Antibody changes at the surface of ribonuclease P protein component 1

The target was ribonuclease P protein component 1, a subunit of the enzyme that trims the 5′ ends of precursor tRNAs. The site lay across its strands and neighbouring loops, where hydrophobic and charged side chains sat close together. Nothing was measured in a laboratory: the structures were predicted, and each effect was judged from the computed interface.

Target sequence: MKISPDNLIYHDLIGLKVEVINSTDPTQIGVHGTVIDETKNMLIILKEDGKIKKIPKKNCIFKFYIPQVVIVNGKDITYDPAERLKRIQRRRVYASKY

Starting antibody Fv: VH: QVQLQESGPGLVKPSETLSLTCTVSGFLDSMHGLHWVRQAPGKGLEWLGVIFIDGSTNYNTPFTSRLTISVDTSKNQFSLKLSSVTAADTAVYYCARGIRYVFEHWGQGTLVTVSS VL: EIVLTQSPDFQSVTPKEKVTITCRASQSVILDLHWYQQKPDQSPKLLIKHAKFLQSGIPSRFSGSGSGTDFTLTINSLEAEDAATYYCQQDLNGPVTFGQGTKLEIK

Folding the sequences together gives this model.
């Protein structure tokens, strides 16, 4: 399935260019690179200088480049893709009542 | 610490080519945009265009036929050439850098006057 | 092309007052709106990126809000050093554009 702004939060994030545009930890702001892995709570970002940063999802706002720009609250991308799909399907059913 | 400095002639004759260079310190990667922005005396800011380290560019619509931006990563420099200038091109020219299209760091600016 | 319209064009203000500057986009820019300060005879300086995120080193009296088409820059207790021209800038679609600027002067 081709990635789009509408499906990003269900999609596998590995390989995407990303920037941390806000965080509760100021030292994380401005971290950017390519997502090389993710866990329930973390994005693993490879910077172009070769260094790796582990960034907590839920306390950050991320900007993804696909080729459109998508701004995502890290709380909305907790868990891995499979678990996100299950959780988001339940949330969509609940939200669509309104 | 990121610093930018513009250099080039301050006076250019009408119909000739305006040529400026910006020297950039600090690490550059594929997400950094290297921008030219100008400001006519007493006027607002006008974006001219961007170059990335892979050589890709994006130019503001009025300038697509006259503007060339180039980059030399071995010298940490990028340049502006604006052909066929008129008095309307008299402005302070800034170089700027940031992630993509956010201008996090700016040069001090250099005034270019187009006059006979 | 996305046109950014700032209001007001000019405001004479007293120190310690709260100042509000608005920026309206001709179409949604989502959160891709940034604020710059330019003091007389100086380069612009980034204040706020992505509508509301304060740049490092910028005093906390500055704040930003809004999304979509309507954005606000607020200075909660104006200092004399805040006399400057303020610009909004978008980068979502088409060429990058700036607002026309808002000049603040101290009474």
């Amino acid at each position: 399935m081709k990635i789009s702004p509408d499906n990003l939060i269900y999609h596998d994030l590995i390989g995407l260019k990303v920037e941390v545009i806000n965080s509760t930890d100021p030292t994380q702001i401005g971290v950017h690179g390519t997502v090389i892995d993710e866990t329930k709570n973390m994005l693993i970002i490879l910077k172009e200088d070769g260094k790796i940063k582990k960034i907590p999802k839920k306390n950050c706002i991320f900007k993804f480049y696909i080729p459109q720009v998508v701004i995502v609250n890290g709380k909305d991308i907790t868990y891995d893709p499979a678990e996100r799909l299950k959780r988001i399907q339940r949330r969509r059913v609940y939200a669509s009542k309104y | 610490q990121v610093q930018l400095q513009e250099s080039g002639p301050g006076l250019v004759k009408p119909s000739e080519t305006l040529s400026l260079t910006c020297t950039v310190s600090g690490f550059l990667d594929s997400m950094h945009g290297l921008h030219w922005v100008r400001q006519a005396p007493g006027k607002g800011l006008e974006w001219l265009g961007v170059i990335f380290i892979d050589g890709s560019t994006n130019y503001n619509t009025p300038f697509t036929s006259r503007l060339t931006i180039s980059v030399d990563t071995s010298k940490n420099q990028f340049s502006l050439k604006l052909s066929s200038v008129t008095a309307a091109d008299t402005a302070v020219y800034y170089c700027a850098r940031g992630i993509r299209y956010v201008f996090e760091h700016w040069g001090q600016g250099t005034l270019v006057t187009v006059s006979s | 092309e996305i046109v950014l319209t700032q209001s007001p064009d000019f405001q004479s203000v007293t120190p310690k007052e709260k100042v509000t500057i608005t920026c309206r986009a001709s179409q949604s820019v989502i959160l891709d709106l940034h604020w710059y300060q330019q003091k007389p005879d100086q380069s612009p300086k980034l204040l706020i990126k992505h509508a509301k995120f304060l740049q490092s080193g910028i005093p906390s009296r500055f704040s930003g809000s809004g999304s979509g088409t309507d954005f606000t820059l607020t200075i909660n207790s104006l200092e004399a050093e805040d006399a400057a021209t303020y610009y909004c800038q978008q980068d979502l679609n088409g060429p990058v554009t700036f607002g026309q600027g808002t000049k603040l002067e101290i009474k």

Residues were numbered sequentially along each chain, not by an antibody scheme. Below, antibody residues carry VH or VL, and unmarked residues belong to the target. Each mutant was compared with the parent sequence, meaning the best design up to that point.

At the start, CDR-H1 lay against Glu48, His32 and Tyr65, while CDR-H3 reached Glu19, His32 and Tyr65. VL Leu31 rested on Ile71, VL His50 hydrogen-bonded to Lys63, and VL Phe53 covered Ile21, Asn22 and Ile61.

The first mutant carried VH p.Ile99His in CDR-H3, and the predicted effect was negative. The isoleucine had packed against Glu19 and His32. With histidine, the antibody could not be placed reliably, so there were no new contacts to interpret. A polar ring may have suited this spot less than an aliphatic side chain.

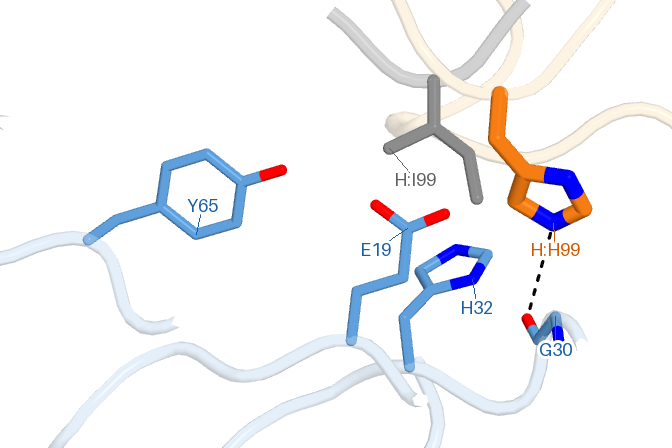
VH p.Ile99His near Glu19, His32 and Tyr65, with the old side chain in gray, the new one in orange and target residues in blue. The close-ups each come from a single predicted structure, whose polar contacts are dashed; a bond that most other predictions lack is treated as absent in the text.

Combining VH p.Phe52Trp, VH p.Arg100Glu and VL p.Leu31Ile was expected to reduce affinity. VH Phe52 in CDR-H2 had made no consistent contact, whereas VH Arg100 had leaned on Tyr65 and VL Leu31 on Ile71. The mutant's binding geometry was uncertain, and the charge reversal could not be separated from the other changes.

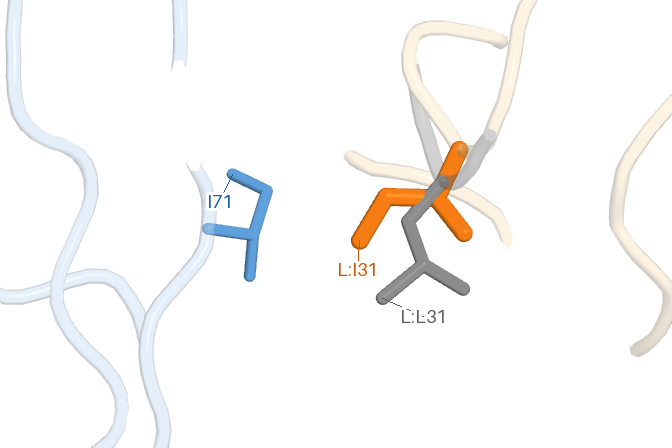
VL p.Leu31Ile beside target Ile71.

For VH p.His32Asn, VH p.Ile99His and VL p.Phe53Tyr together, the predicted effect was negative. VH His32 had only grazed the target's His32, while the other two positions had been well engaged. Again no dependable complex emerged. VH His99, already unfavorable alone, was a plausible cause.

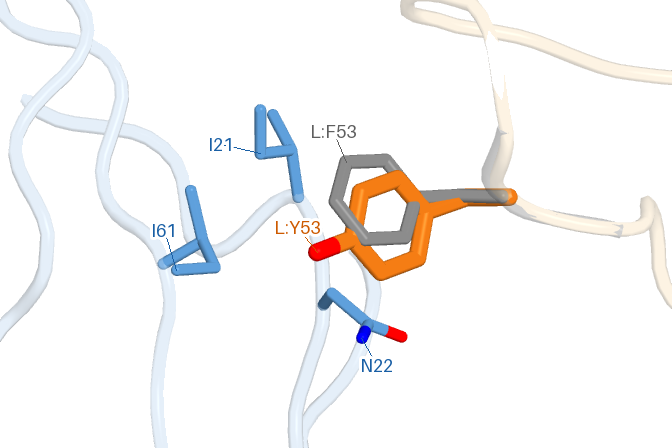
VL p.Phe53Tyr near Ile21, Asn22 and Ile61, with the mutant laid onto the parent's pose.

VL p.Leu31Glu, in CDR-L1, had an essentially neutral predicted effect and was not kept. Leucine's packing against Ile71 dwindled to a faint touch with glutamate, suggesting that this hydrophobic contact contributed little in the starting design.

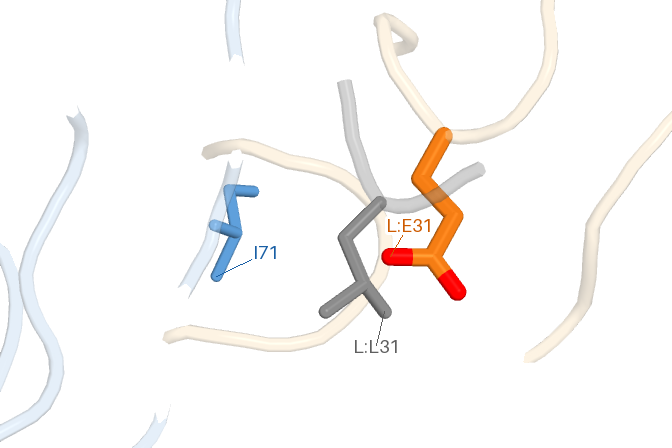
VL p.Leu31Glu next to target Ile71.

A mutant with VH p.Arg100Ser, VL p.Ile30Tyr and VL p.Leu92Tyr left expected affinity about the same and was set aside. The short serine scarcely reached Tyr65, where arginine had packed. VL Tyr30 gained a contact with Ala95, and VL position 92 still had no steady partner. The loss and gain may have cancelled, or both may have been minor.

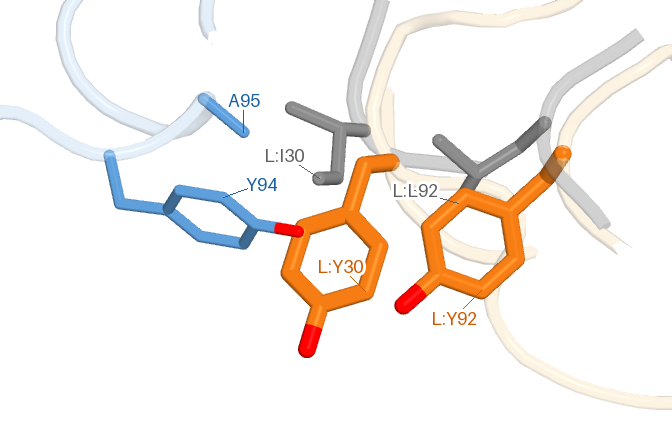
VL p.Ile30Tyr and VL p.Leu92Tyr, shown with Tyr94 and Ala95.

VH p.Ile99Val, VH p.Phe103Pro and VL p.Leu92Ile were together expected to enhance affinity, and this mutant became the parent sequence. Valine preserved the packing against Glu19 and His32. In CDR-L3, the previously unengaged VL position 92 now lay against Ser96 and formed backbone hydrogen bonds with Ser96 and Lys97. Neither residue at VH position 103 made steady contact, although proline might have restrained CDR-H3. No single change could be credited.

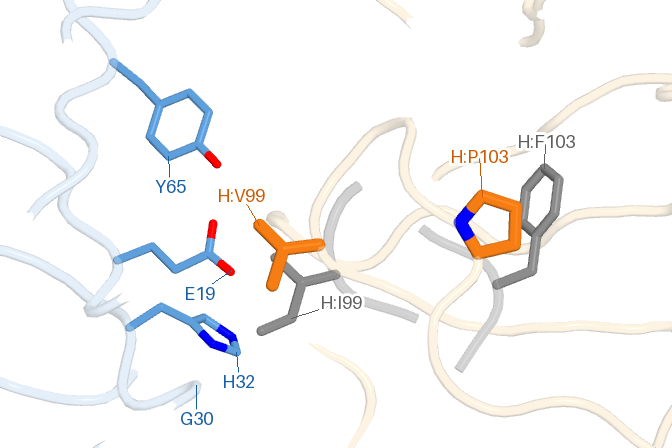
VH p.Ile99Val and VH p.Phe103Pro, shown with Glu19, His32 and Tyr65.

With VH p.Arg100Met, VL p.Ile30Ser and VL p.Phe53Val, the predicted effect was strongly positive, and all three entered the parent sequence. Methionine kept arginine's contact with Tyr65, offering the ring a flexible, uncharged partner. VL position 30 moved from Tyr94 to the edge of Ile71, and VL position 53 exchanged Ile21 and Ile61 for Ile29 while retaining Asn22.

The whole antibody also shifted. VH Met31 gained Gly33, VH Tyr101 moved from Tyr98 to Tyr65, and VL Asp32 reached Ile71. VH Phe27 left Asp49, and VL Ile92 lost its hydrogen bond to Ser96. The benefit may have reflected this new seating as much as any one side chain.

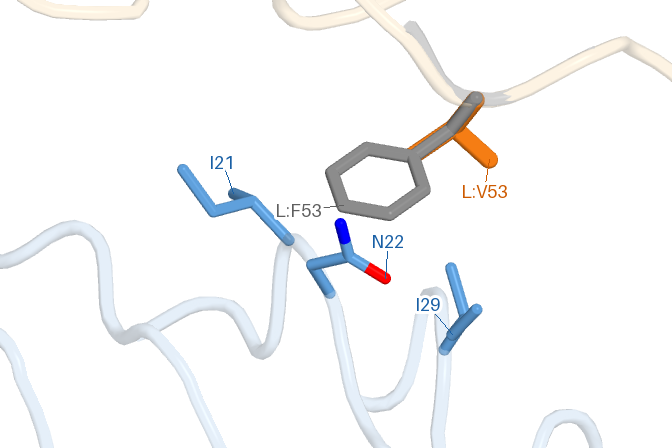
VL p.Phe53Val near Ile21, Asn22 and Ile29, with the earlier antibody laid onto the new pose.

The reversion VL p.Val53Phe was predicted to be about neutral, so valine stayed. Both side chains rested on Asn22 and Ile29, while contacts elsewhere were both gained and lost. This suggested that the preceding improvement had owed more to one or both of the other changes.

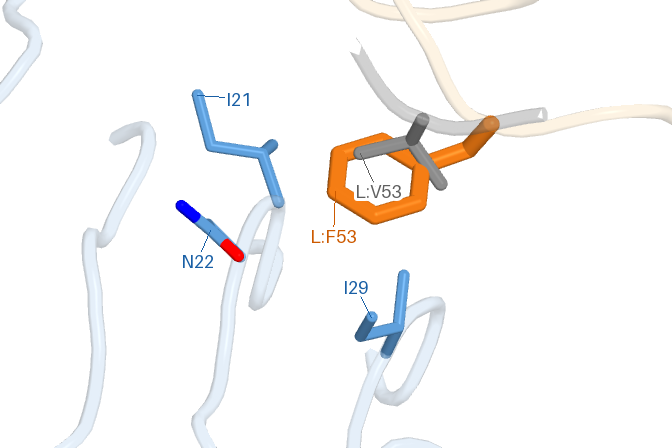
VL p.Val53Phe beside Ile21, Asn22 and Ile29.

VH p.Val99Ile and VH p.Met100Pro, joined with VL p.Val53Phe, were expected to reduce affinity greatly. Isoleucine retained His32 but lost Glu19, and proline still met Tyr65. Because the VL change had been tolerated alone, suspicion fell on the CDR-H3 pair. Proline restricts the backbone and lacks an amide hydrogen, so it may have strained the loop, but the contacts did not explain so large a drop.

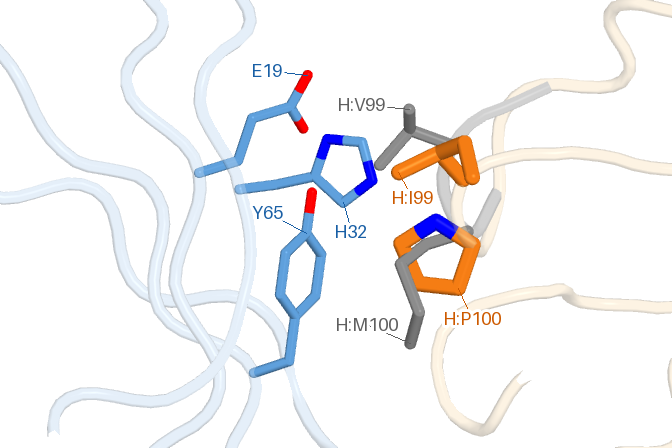
VH p.Val99Ile and VH p.Met100Pro near Glu19, His32 and Tyr65.

The predicted effect of VH p.Met31Leu, in CDR-H1, was negative. Methionine had spanned Lys17, His32, Gly33 and Tyr65, and leucine kept all but Tyr65. As both are hydrophobic, the difference probably lay in the reach of methionine's longer, unbranched chain.

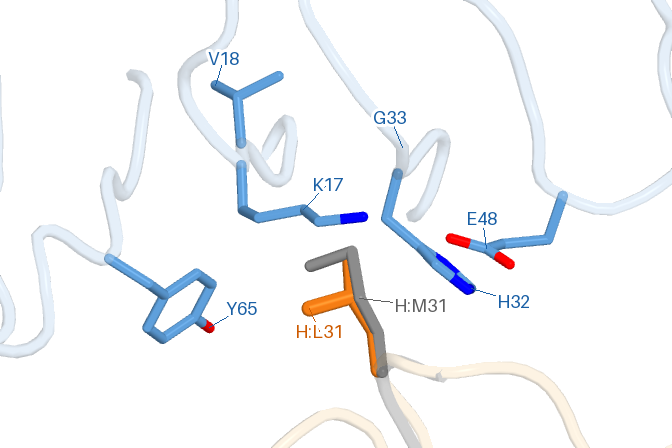
VH p.Met31Leu among Lys17, His32, Gly33 and Tyr65.

VL p.Asp32Ala, in CDR-L1, was expected to enhance affinity and was carried into the parent sequence. Aspartate had formed a salt bridge with Lys63 and pressed against Ile71, whereas alanine only brushed Ile71. Elsewhere, VH Ser30 gained a backbone hydrogen bond to Lys17, VH Tyr101 bonded to the backbone of Pro67, and VL Ser30 settled against Ile71, although contacts from VH Asp29 to His32 and from VL Val53 to Asn22 lapsed. Stripping water from a carboxylate beside a hydrophobic residue may have cost more than the salt bridge returned.

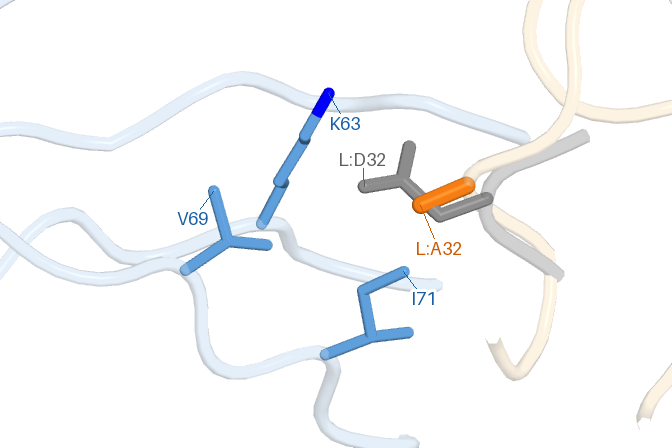
VL p.Asp32Ala near Lys63, Val69 and Ile71.

The mutant bearing VH p.Val102Trp, VL p.Leu31Val and VL p.Val53Tyr had a strongly negative predicted effect. VH Val102 had hardly touched Lys63, whereas tryptophan packed against Glu19 and hydrogen-bonded to it. The new tyrosine kept Ile29 and bonded to Asn22. However, the framework residue VL Lys49 lost its salt bridge with Glu19, and VL position 31 left Ile21 and Ile61 for Ile71. The added hydrogen bonds apparently failed to compensate for the displaced contacts.

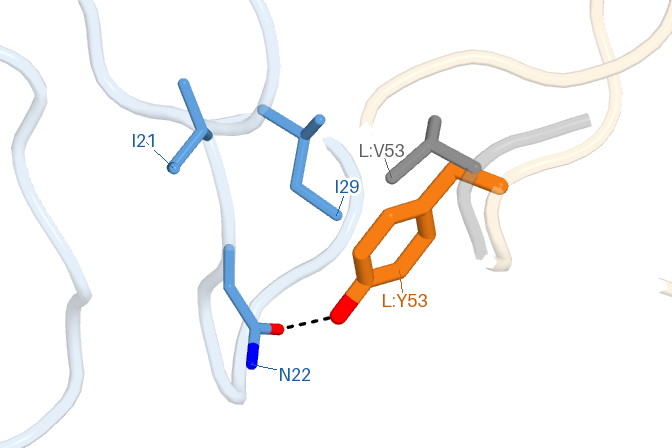
VL p.Val53Tyr beside Ile21, Asn22 and Ile29.

Together, VH p.Met100Val, VH p.Tyr101Ile and VL p.Leu31Tyr were expected to reduce affinity sharply. Both VH positions still met Tyr65, but isoleucine had no hydroxyl to offer the Pro67 backbone. VL position 31 lost Ile21, VH Met31 lost Tyr65, and VH Ser30 lost its bond to Lys17. Adjacent β-branched residues may have distorted CDR-H3, though no change was isolated.

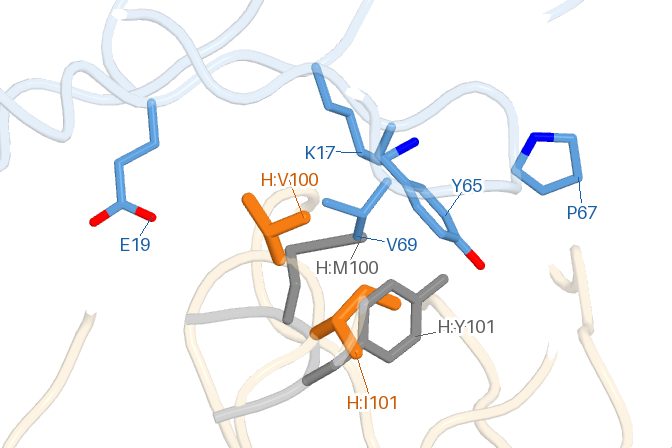
VH p.Tyr101Ile and VH p.Met100Val near Tyr65, Pro67 and Val69.

For VH p.Tyr101Phe, VL p.Ser30Met and VL p.His34Arg, the predicted effect was large and negative. Phenylalanine held Tyr65 but lost Val69 and the bond to Pro67, while methionine preserved the Ile71 contact. Where histidine had only skimmed Lys63, arginine brought a positive charge close to it, and VL His50 lost its hold on that lysine. Charge repulsion and the missing hydroxyl were both plausible causes.

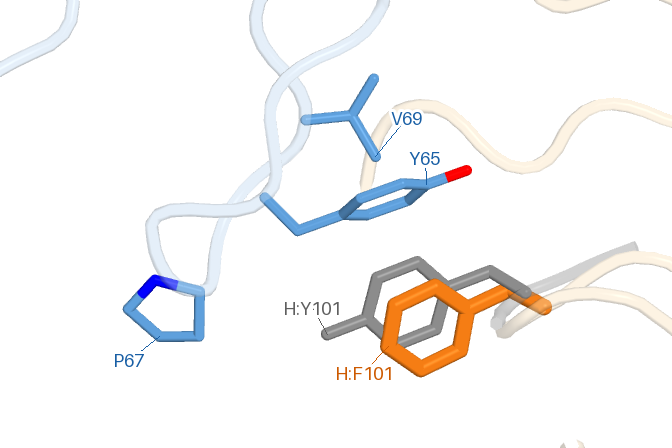
VH p.Tyr101Phe beside Tyr65, Pro67 and Val69.

VH p.Val99Ile, VL p.Ala32Asp and VL p.Ile92Tyr were jointly expected to reduce affinity by a wide margin. VH position 99 kept Glu19 and His32. Aspartate restored the Lys63 salt bridge, but the contacts that had arrived with alanine disappeared. VL Ile92 had by now nestled against Val69 and Ile71, whereas tyrosine merely grazed Val69. The returning aspartate probably contributed, perhaps compounded by this lost packing.

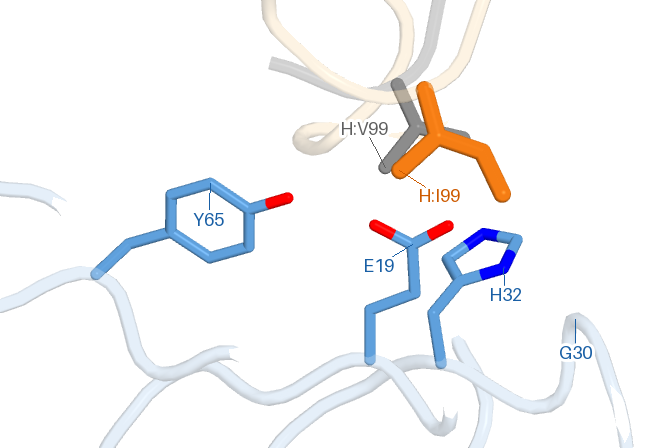
VH p.Val99Ile near Glu19, His32 and Tyr65.

VH p.Ser30Asp, in CDR-H1, left predicted affinity roughly unchanged and was not adopted. The backbone hydrogen bond to Lys17 survived, the bond to Glu48 disappeared, and VH Met100 gained contact with Lys17. Serine's bond to Glu48 therefore seemed dispensable.

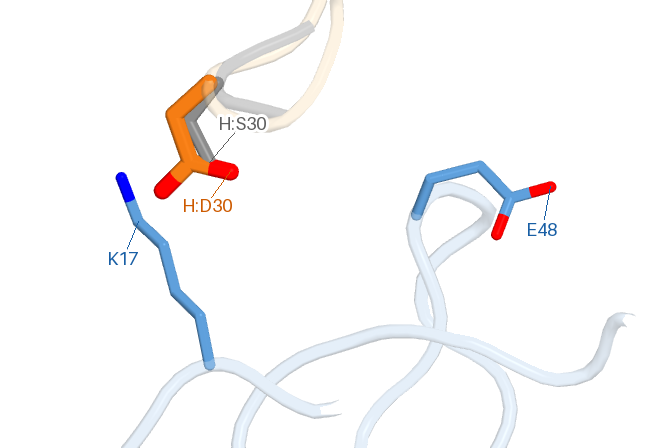
VH p.Ser30Asp near Lys17 and Glu48.

The best design overall was the parent sequence established by VL p.Asp32Ala. It also carried VH p.Ile99Val, VH p.Arg100Met, VH p.Phe103Pro, VL p.Ile30Ser, VL p.Phe53Val and VL p.Leu92Ile. Its interface was modelled with confidence, and the predicted effect relative to the start was strongly positive.

Final sequence: VH: QVQLQESGPGLVKPSETLSLTCTVSGFLDSMHGLHWVRQAPGKGLEWLGVIFIDGSTNYNTPFTSRLTISVDTSKNQFSLKLSSVTAADTAVYYCARGVMYVPEHWGQGTLVTVSS VL: EIVLTQSPDFQSVTPKEKVTITCRASQSVSLALHWYQQKPDQSPKLLIKHAKVLQSGIPSRFSGSGSGTDFTLTINSLEAEDAATYYCQQDINGPVTFGQGTKLEIK

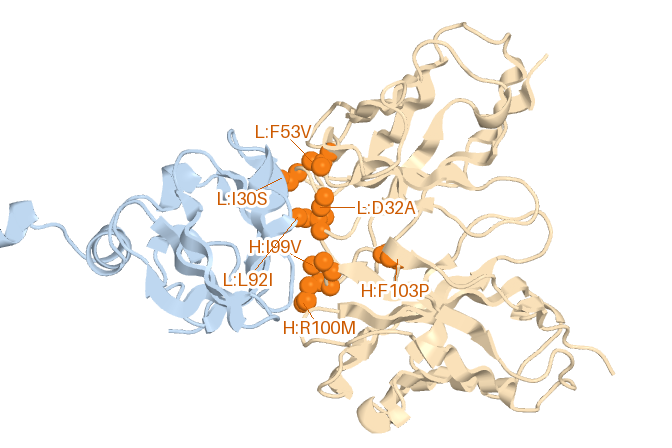
The whole final complex, with the target in pale blue, the antibody in pale orange and side chains that differ from the start as orange spheres.

On VH, the predictions favored uncharged side chains around His32 and Tyr65, with a long methionine at position 31 as the best-isolated preference. Compact VH Val99, flexible VH Met100 and VH Tyr101, with its hydrogen bond to Pro67, were supported only by grouped changes. On VL, they favored aliphatic cover from VL Leu31 over Ile21 and Ile61 and from VL Ile92 over Val69 and Ile71, together with a small, neutral VL Ala32. The target's charges found partners in VL Lys49 for Glu19, and in VL His50 and VL Asp91 for Lys63.

VH position 30 accepted serine or aspartate, and VL position 53 valine or phenylalanine. The predictions disfavored VH His99, VH Leu31 and VL Asp32, despite the last one's salt bridge. Less certainly, they argued against proline or valine at VH position 100, losing the VH Tyr101 hydroxyl, bulk at VH position 102, and a positive charge beside Lys63.